# Reworking a minibinder against a bacterial ester cyclase

The most distinctive residue of this site is a tryptophan near the end of an exposed strand, a broad aromatic surface with a proline and two acidic residues just beyond it. The target is a bacterial ester cyclase, and the binder is a 73-residue minibinder.

Target sequence: MTERNKRLVREFIDAANGKDWERCGAMLAPGFVRHSSTHGQADIDTRERLLKYLRAESETFPDGRETINFLVAEEDKVVVHSRCQGTQQGPMGSLPPSGRILSADLISIYRLADGRIAEVWTEWDSLTGLIQLGHLEPVGLWKPDDRG
Starting binder sequence: SFFEEKLAEVLRLARKLRRAFEREGFNVEAYVYAYRFPGTETYLFKIENILRVRGFEGGPPIIVELFLQFSNN

The two are predicted to dock like this:
Amino acid sequence: MTERNKRLVREFIDAANGKDWERCGAMLAPGFVRHSSTHGQADIDTRERLLKYLRAESETFPDGRETINFLVAEEDKVVVHSRCQGTQQGPMGSLPPSGRILSADLISIYRLADGRIAEVWTEWDSLTGLIQLGHLEPVGLWKPDDRG
Amino acid sequence: SFFEEKLAEVLRLARKLRRAFEREGFNVEAYVYAYRFPGTETYLFKIENILRVRGFEGGPPIIVELFLQFSNN
């Protein structure tokens, strides 16, 4: 069961890398949810909304690709450590195209039910990502005892 | 400046947090990072506390991060 679950997650990531949205959608459960870990961001609570998100992400990063570093599985969950890389050639929400490369590690947790992906949690260092893209600029570093 | 005022405020909070963790039995390394959204008067601060159990410093640290955002509007 865990080896089948790992294969399903690998196939989903491969389909997404190939922009095979029909295949991606077929692998999602009817009640699919992608949870947001960022305060103030809404969950993606339908299959259709996830596919819309993936299309938009593909437009922002046309050369985008997720490469799996490793997977571990237990019971109905698969944890993926991966690297996402792409060049920002489209807008990312209100952030204009930067033309710069994003390269970030990603941790995703997939829950499988009835041979389909039912839930996803995703974590990544978005602060570093915004800095890489030039949308956030480091100013400085201080220790609490620094008084000037 | 608005930035200097908010940095001073964040540093005061960071000192309070470090002291609170020290009272709970940790050795603490504390840092404050600041970032600006280009072209704006909006700043993001990160207070990072690296906690090690006193007398057990060879174990893995506990990392506590607090983010604060201020805009001058």

The tryptophan is the target's Trp142. In the starting model, Phe3 and Leu7 of the binder's first helix rested on it, while Leu11, Ala14 and Arg15 lay against the target's Pro144. The binder's first strand ran along the target strand from Leu136 to Trp142, with Val32, Ala34 and Arg36 forming backbone hydrogen bonds to it. Mutations were tried in turn on the best design so far, called the reference. All effects on binding described here, like the structures themselves, were computed by a prediction model; none was measured at the bench.

1. The first mutant carried R15Y/R18P/F37M, and it was a poorer predicted binder than the starting design, which remained the reference. Arg15 and Arg18 sit on the helix near the target's Pro144 and Asp145; Arg18 formed a salt bridge with Asp145. Phe37, on the strand, touched Leu136. The mutant's placement was too uncertain to read new contacts. Losing the positive charge of Arg18 opposite an acidic residue may have contributed, but the three changes cannot be separated.

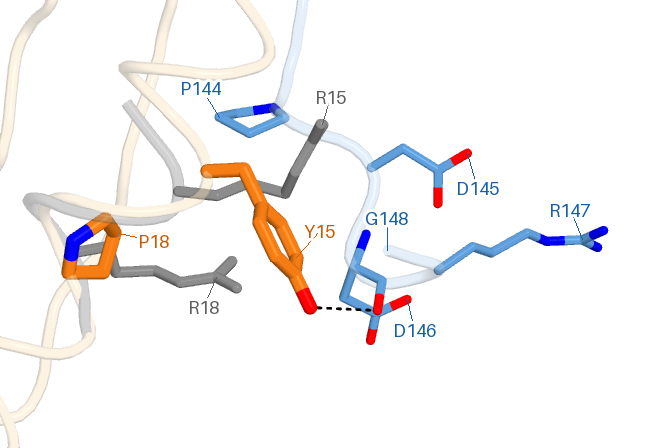
Binder mutations R15Y and R18P near target Pro144, Asp145 and Arg147, with old side chains in gray, new ones in orange and target residues in blue. These views use one predicted model apiece and draw its polar contacts as dashes; the text counts only contacts that most of the models share.

2. The next mutant combined V32I/Y33P/F67K, and its predicted binding was about level with the reference, which was kept. On the first strand, Ile32 preserved the backbone hydrogen bond with Trp142 and also touched Trp142, Lys143 and Pro144. Pro33 still met Leu141, as Tyr33 had. Position 67, on the third strand, had only grazed Leu127, and Lys67 made no lasting contact. Elsewhere, Leu7 gained Gly148 while Leu11 lost Pro144 and Tyr31 lost Leu141, so gains and losses may have roughly cancelled.

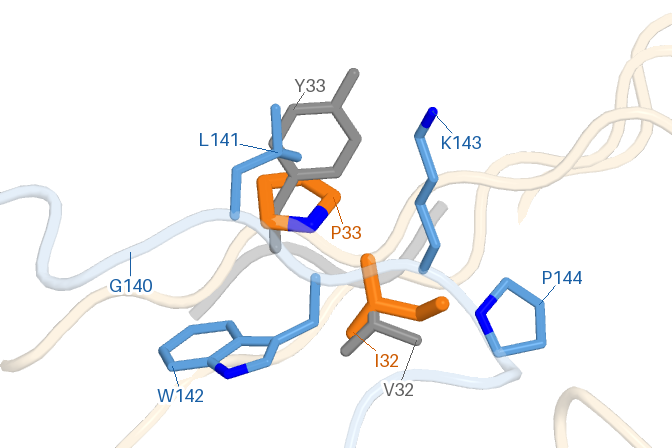
Binder mutations V32I and Y33P beside target Leu141, Trp142, Lys143 and Pro144.

3. P38K, made alone, was predicted to improve binding, and this mutant became the reference. Position 38 is in the loop just after the first strand. Pro38 had touched the target's His135, Leu136 and Glu137; Lys38 kept His135 and Glu137, gave up Leu136 and added a backbone hydrogen bond with His135. A positive charge probably suits the neighborhood of Glu137 better than proline does, although no salt bridge was modelled.

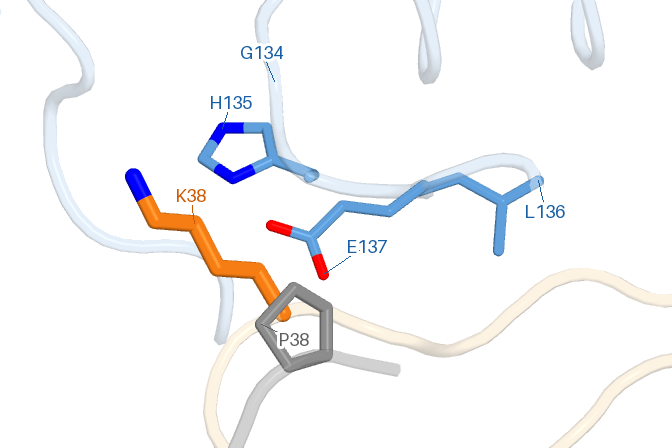
Binder mutation P38K beside target His135, Leu136 and Glu137.

4. L7W/A34L/Y35I gave a much poorer predicted binder, and the P38K design stayed in place. In the reference, Leu7 on the helix and Ala34 on the strand both touched Trp142, and Ala34 also shared backbone hydrogen bonds with Val139 and Gly140. Tyr35 reached Leu127, Ile131, Leu136, Glu137 and Pro138. No reliable arrangement was predicted for the mutant. Isoleucine lacks tyrosine's aromatic ring, which may have cost contacts in that pocket, but the blame cannot be divided among the three.

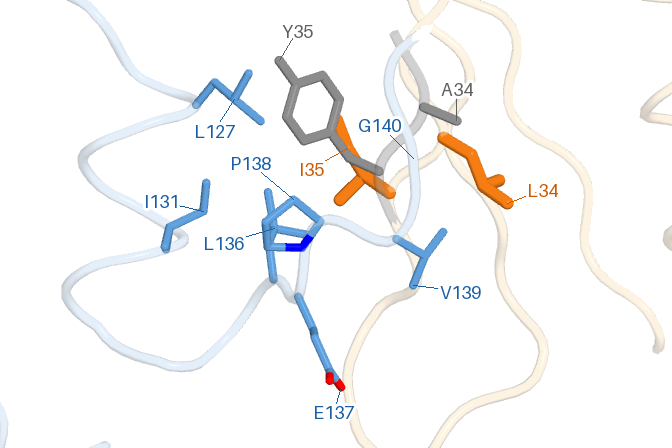
Binder mutations A34L and Y35I near target Leu127, Ile131, Pro138 and Val139.

5. V32A left predicted binding essentially unchanged, so the reference did not move. Position 32 lies on the first strand, opposite Trp142. Ala32 lost the valine side chain's contact with that tryptophan but retained the backbone hydrogen bond. The surviving backbone link may be what matters most here, since it does not depend on side-chain size.

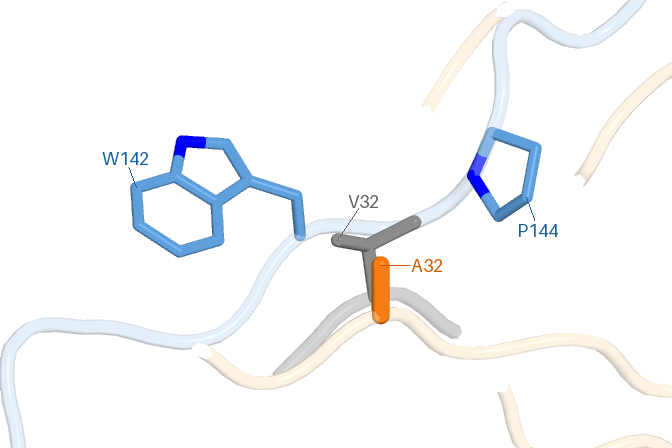
Binder mutation V32A beside target Trp142 and Pro144.

6. Y31F was likewise predicted to bind about as well as the reference, and it was not carried forward. Residue 31, at the start of the same strand, touched Leu141 and Lys143 of the target both before and after the mutation. The two side chains differ only by a hydroxyl group, which appears to contribute little at this spot.

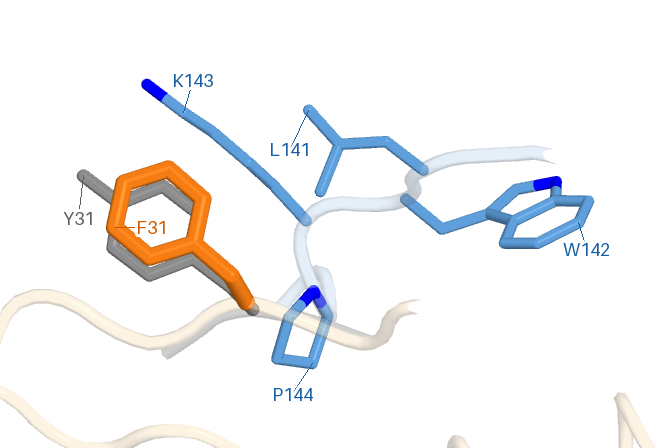
Binder mutation Y31F beside target Leu141 and Lys143.

7. F3W/R18G/V32Q was predicted to impair binding, and the reference was retained. Trp3 kept the contacts of Phe3 with Val139 and Trp142, and Gln32 kept both the backbone hydrogen bond and the side-chain contact with Trp142. Arg18, which in this reference only brushed Pro144 and Asp146, became a glycine with no lasting contact, and Ala14 lost Pro144. Removing a positive charge near Asp146 is one possible cause, though the combination does not isolate it.

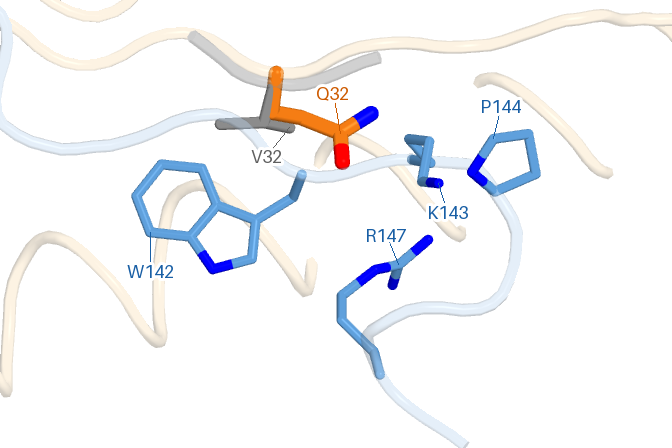
Binder mutation V32Q near target Trp142, Lys143, Pro144 and Arg147.

8. R36I, a single mutation, made a much poorer predicted binder, leaving the reference as it was. Arg36 sits on the first strand, where it formed both a backbone hydrogen bond and a salt bridge with the target's Glu137. The mutant had no dependable placement, so its own contacts cannot be described. Isoleucine has no charge with which to answer Glu137, and that is the likeliest reason for the loss.

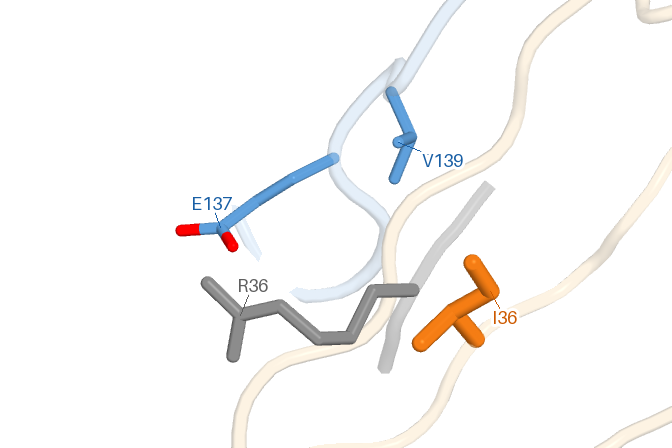
Binder mutation R36I laid onto the earlier design's pose, beside target Glu137 and Val139.

9. A34L, now tested by itself, was a poorer predicted binder, and the alanine stayed. Leu34 preserved the backbone hydrogen bonds with Val139 and Gly140 and the contact with Trp142, and even added a side-chain contact with Val139. Yet Phe3, across on the helix, lost its contacts with both Val139 and Trp142. The bulkier leucine probably took up room that the phenylalanine had used.

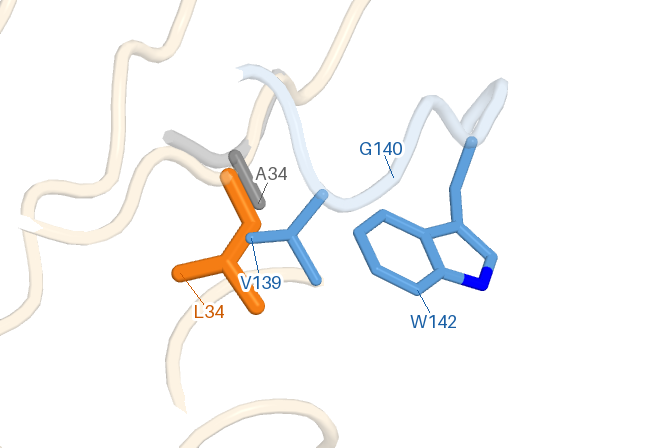
Binder mutation A34L beside target Val139, Gly140 and Trp142.

10. A34P, at the same position, was predicted to bind about as well as the reference, which again stayed. Pro34 kept the backbone hydrogen bond with Val139 but not the one with Gly140. It touched Val139, Gly140 and Trp142, while Leu7 gained Gly148 and Leu11 gained Trp142. These added contacts may have offset the lost hydrogen bond.

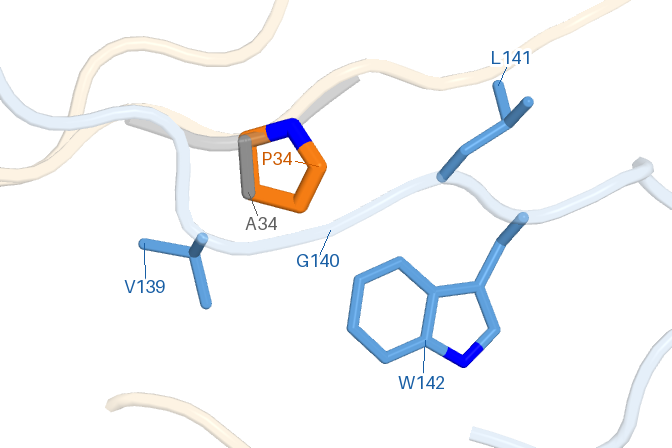
Binder mutation A34P beside target Val139, Gly140 and Trp142.

11. Y35L/F37T/K38L was predicted to impair binding severely, and the reference survived. Tyr35 had spanned the patch from Leu127 and Ile131 to Pro138, Phe37 had touched Leu136, and Lys38 had contacted His135 and Glu137. None of the replacements could be placed with confidence. The mutant gave up two aromatic rings and a positive charge at neighboring positions, a plausible but unseparated set of causes.

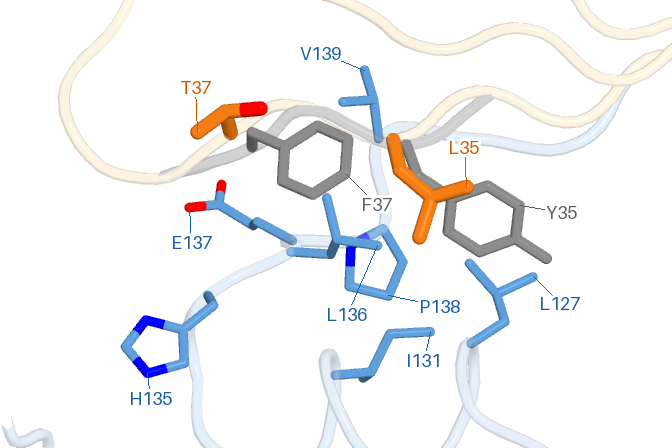
Binder mutations Y35L and F37T near target Leu127, Ile131, Leu136 and Pro138.

12. F3R/A30V/Y35I also proved a much poorer predicted binder, so nothing was carried forward. Phe3 had rested on Val139 and Trp142, Ala30 on Pro144, and Tyr35 in its usual patch around Leu127 and Pro138. The mutant's pose was again unreliable. Putting a charged arginine where phenylalanine met a largely nonpolar surface may have hurt, but so may the loss of Tyr35.

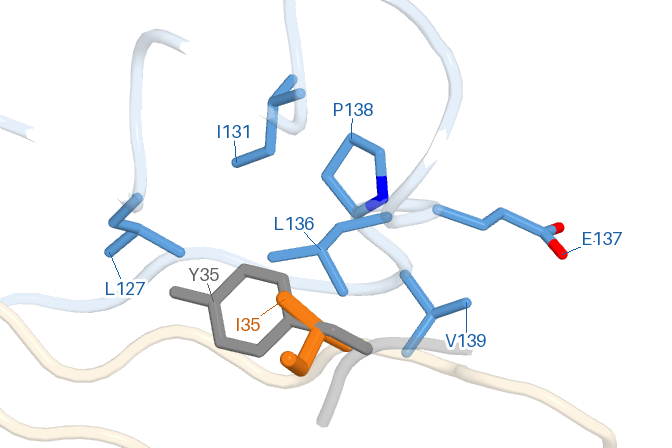
Binder mutation Y35I near target Leu127, Ile131, Leu136 and Pro138.

13. F37W, made alone, was a better predicted binder and became the new reference. Phe37, near the end of the first strand, had touched only Leu136. Trp37 held that contact and extended to Leu95, Leu130 and His135 of the target. The larger aromatic side chain probably covers more of this mostly nonpolar surface.

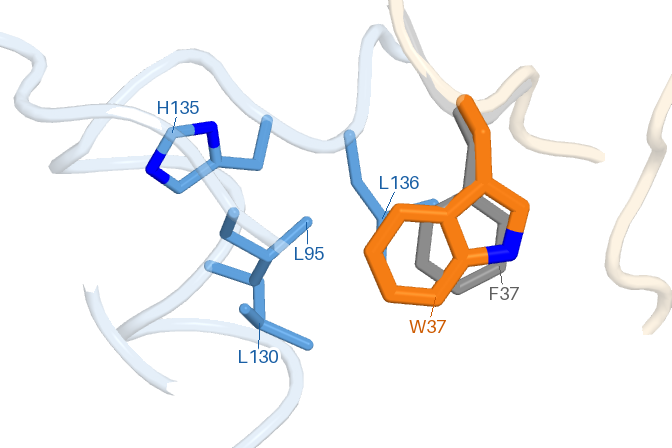
Binder mutation F37W beside target Leu95, Leu130, His135 and Leu136.

14. E22R made no real difference to predicted binding, and the F37W design remained the reference. Residue 22 is on the helix, away from the target, and neither glutamate nor arginine made a lasting contact. Even a reversal of charge seems to matter little at that distance.

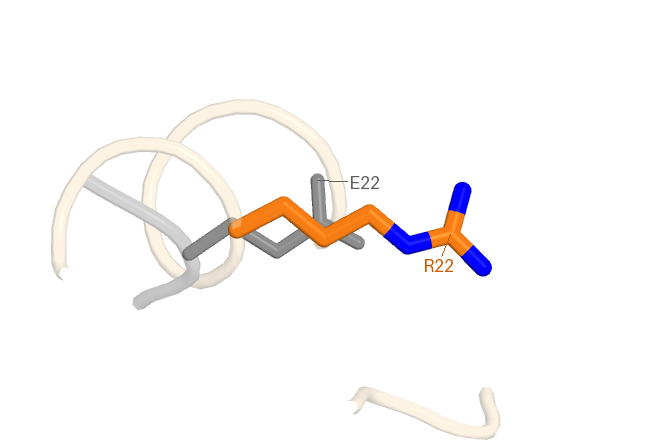
Binder mutation E22R, with no target residue close enough to be drawn.

15. R19F/R36E/L44Q was predicted to impair binding, and the reference was unchanged. Glu36 kept the backbone hydrogen bond with Glu137 but replaced the salt bridge with two like charges side by side, a likely source of repulsion. Arg19 had only skimmed Asp146 and Arg147, and Phe19 made no steady contact; Gln44, like Leu44, barely met Leu127 and Leu136. Lys38 lost His135, whereas Leu7 gained Gly148, Arg15 gained a side-chain hydrogen bond to the backbone of Pro144, and Arg18 gained a salt bridge with Asp145. The individual effects remain unresolved.

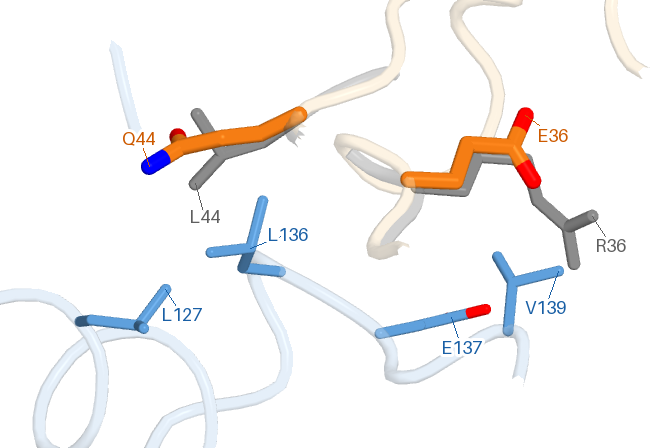
Binder mutations R36E and L44Q near target Leu127, Leu136 and Glu137.

16. F26Y/E65R/L66K was predicted to improve binding, and all three mutations entered the reference. Position 26 opens the first strand and positions 65 and 66 are on the third; none touched the target before or after. Elsewhere, Leu44 gained firm contacts with His39 and Leu127, and Phe67 gained one with His39. How the mutations led to those gains is not evident from the contacts, and no single one can be credited.

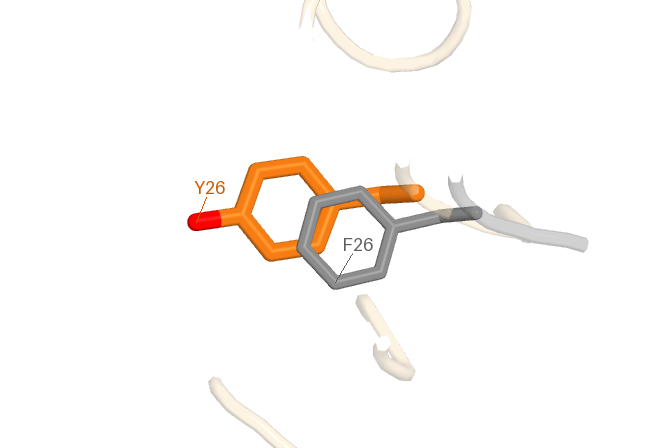
Binder mutation F26Y, with no target residue close enough to be drawn.

17. A34G was predicted to bind about as well as the reference and was not adopted. Gly34 retained the backbone hydrogen bonds with Val139 and Gly140 but lost the alanine's contact with Trp142, while neighboring Val32 gained one. That exchange may explain the even result.

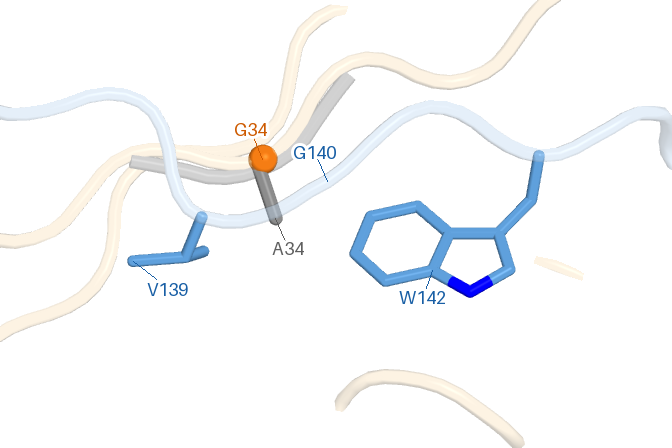
Binder mutation A34G beside target Val139, Gly140 and Trp142.

The best design overall was therefore the mutant from the sixteenth trial, carrying F26Y/F37W/P38K/E65R/L66K, and it was a far better predicted binder than the starting design.

Final binder sequence: SFFEEKLAEVLRLARKLRRAFEREGYNVEAYVYAYRWKGTETYLFKIENILRVRGFEGGPPIIVRKFLQFSNN

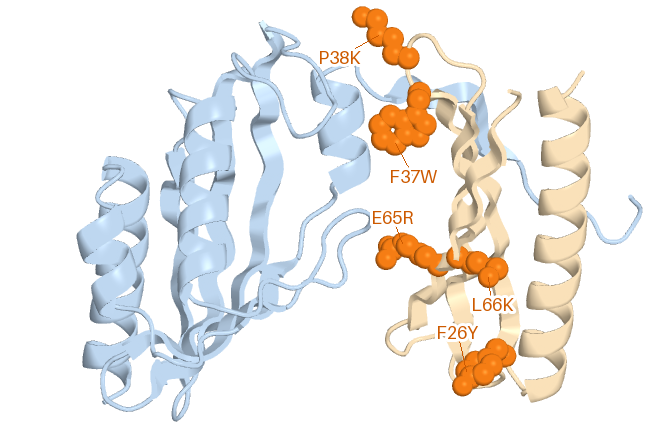
The whole final complex, with the target in pale blue, the binder in pale orange and the side chains that differ from the start as orange spheres.

What this target wants, as far as the predictions show, is a strand laid along its Leu136 to Trp142 edge and a helix covering Trp142 and Pro144. On the strand, position 34 favors a small residue: alanine, glycine and proline were about equal, while leucine did worse. Position 36 favors arginine opposite Glu137. Isoleucine alone was very damaging, and glutamate was unfavorable within a group, although the final model shows only the backbone hydrogen bond there. Position 37 favors a large aromatic, with tryptophan ahead of phenylalanine; methionine and threonine appeared only in poorer combinations. Lysine is favored over proline at position 38.

Tyr35 is best kept, with some doubt: every mutant that replaced it was much poorer, but always alongside other changes. Positions 31 and 32 are more forgiving, as Y31F and V32A showed. On the helix, nonpolar residues at positions 3, 7, 11 and 14 suit Trp142 and Pro144, and arginines at 15 and 18 suit the acidic pair Asp145 and Asp146, though no helix contact was tested alone. The predictions advise against bulk at position 34, against losing or reversing the charge at 36, and, more tentatively, against removing the aromatic ring at 35. Tyr26, Arg65 and Lys66 are favored only as a set, for reasons the contacts leave open.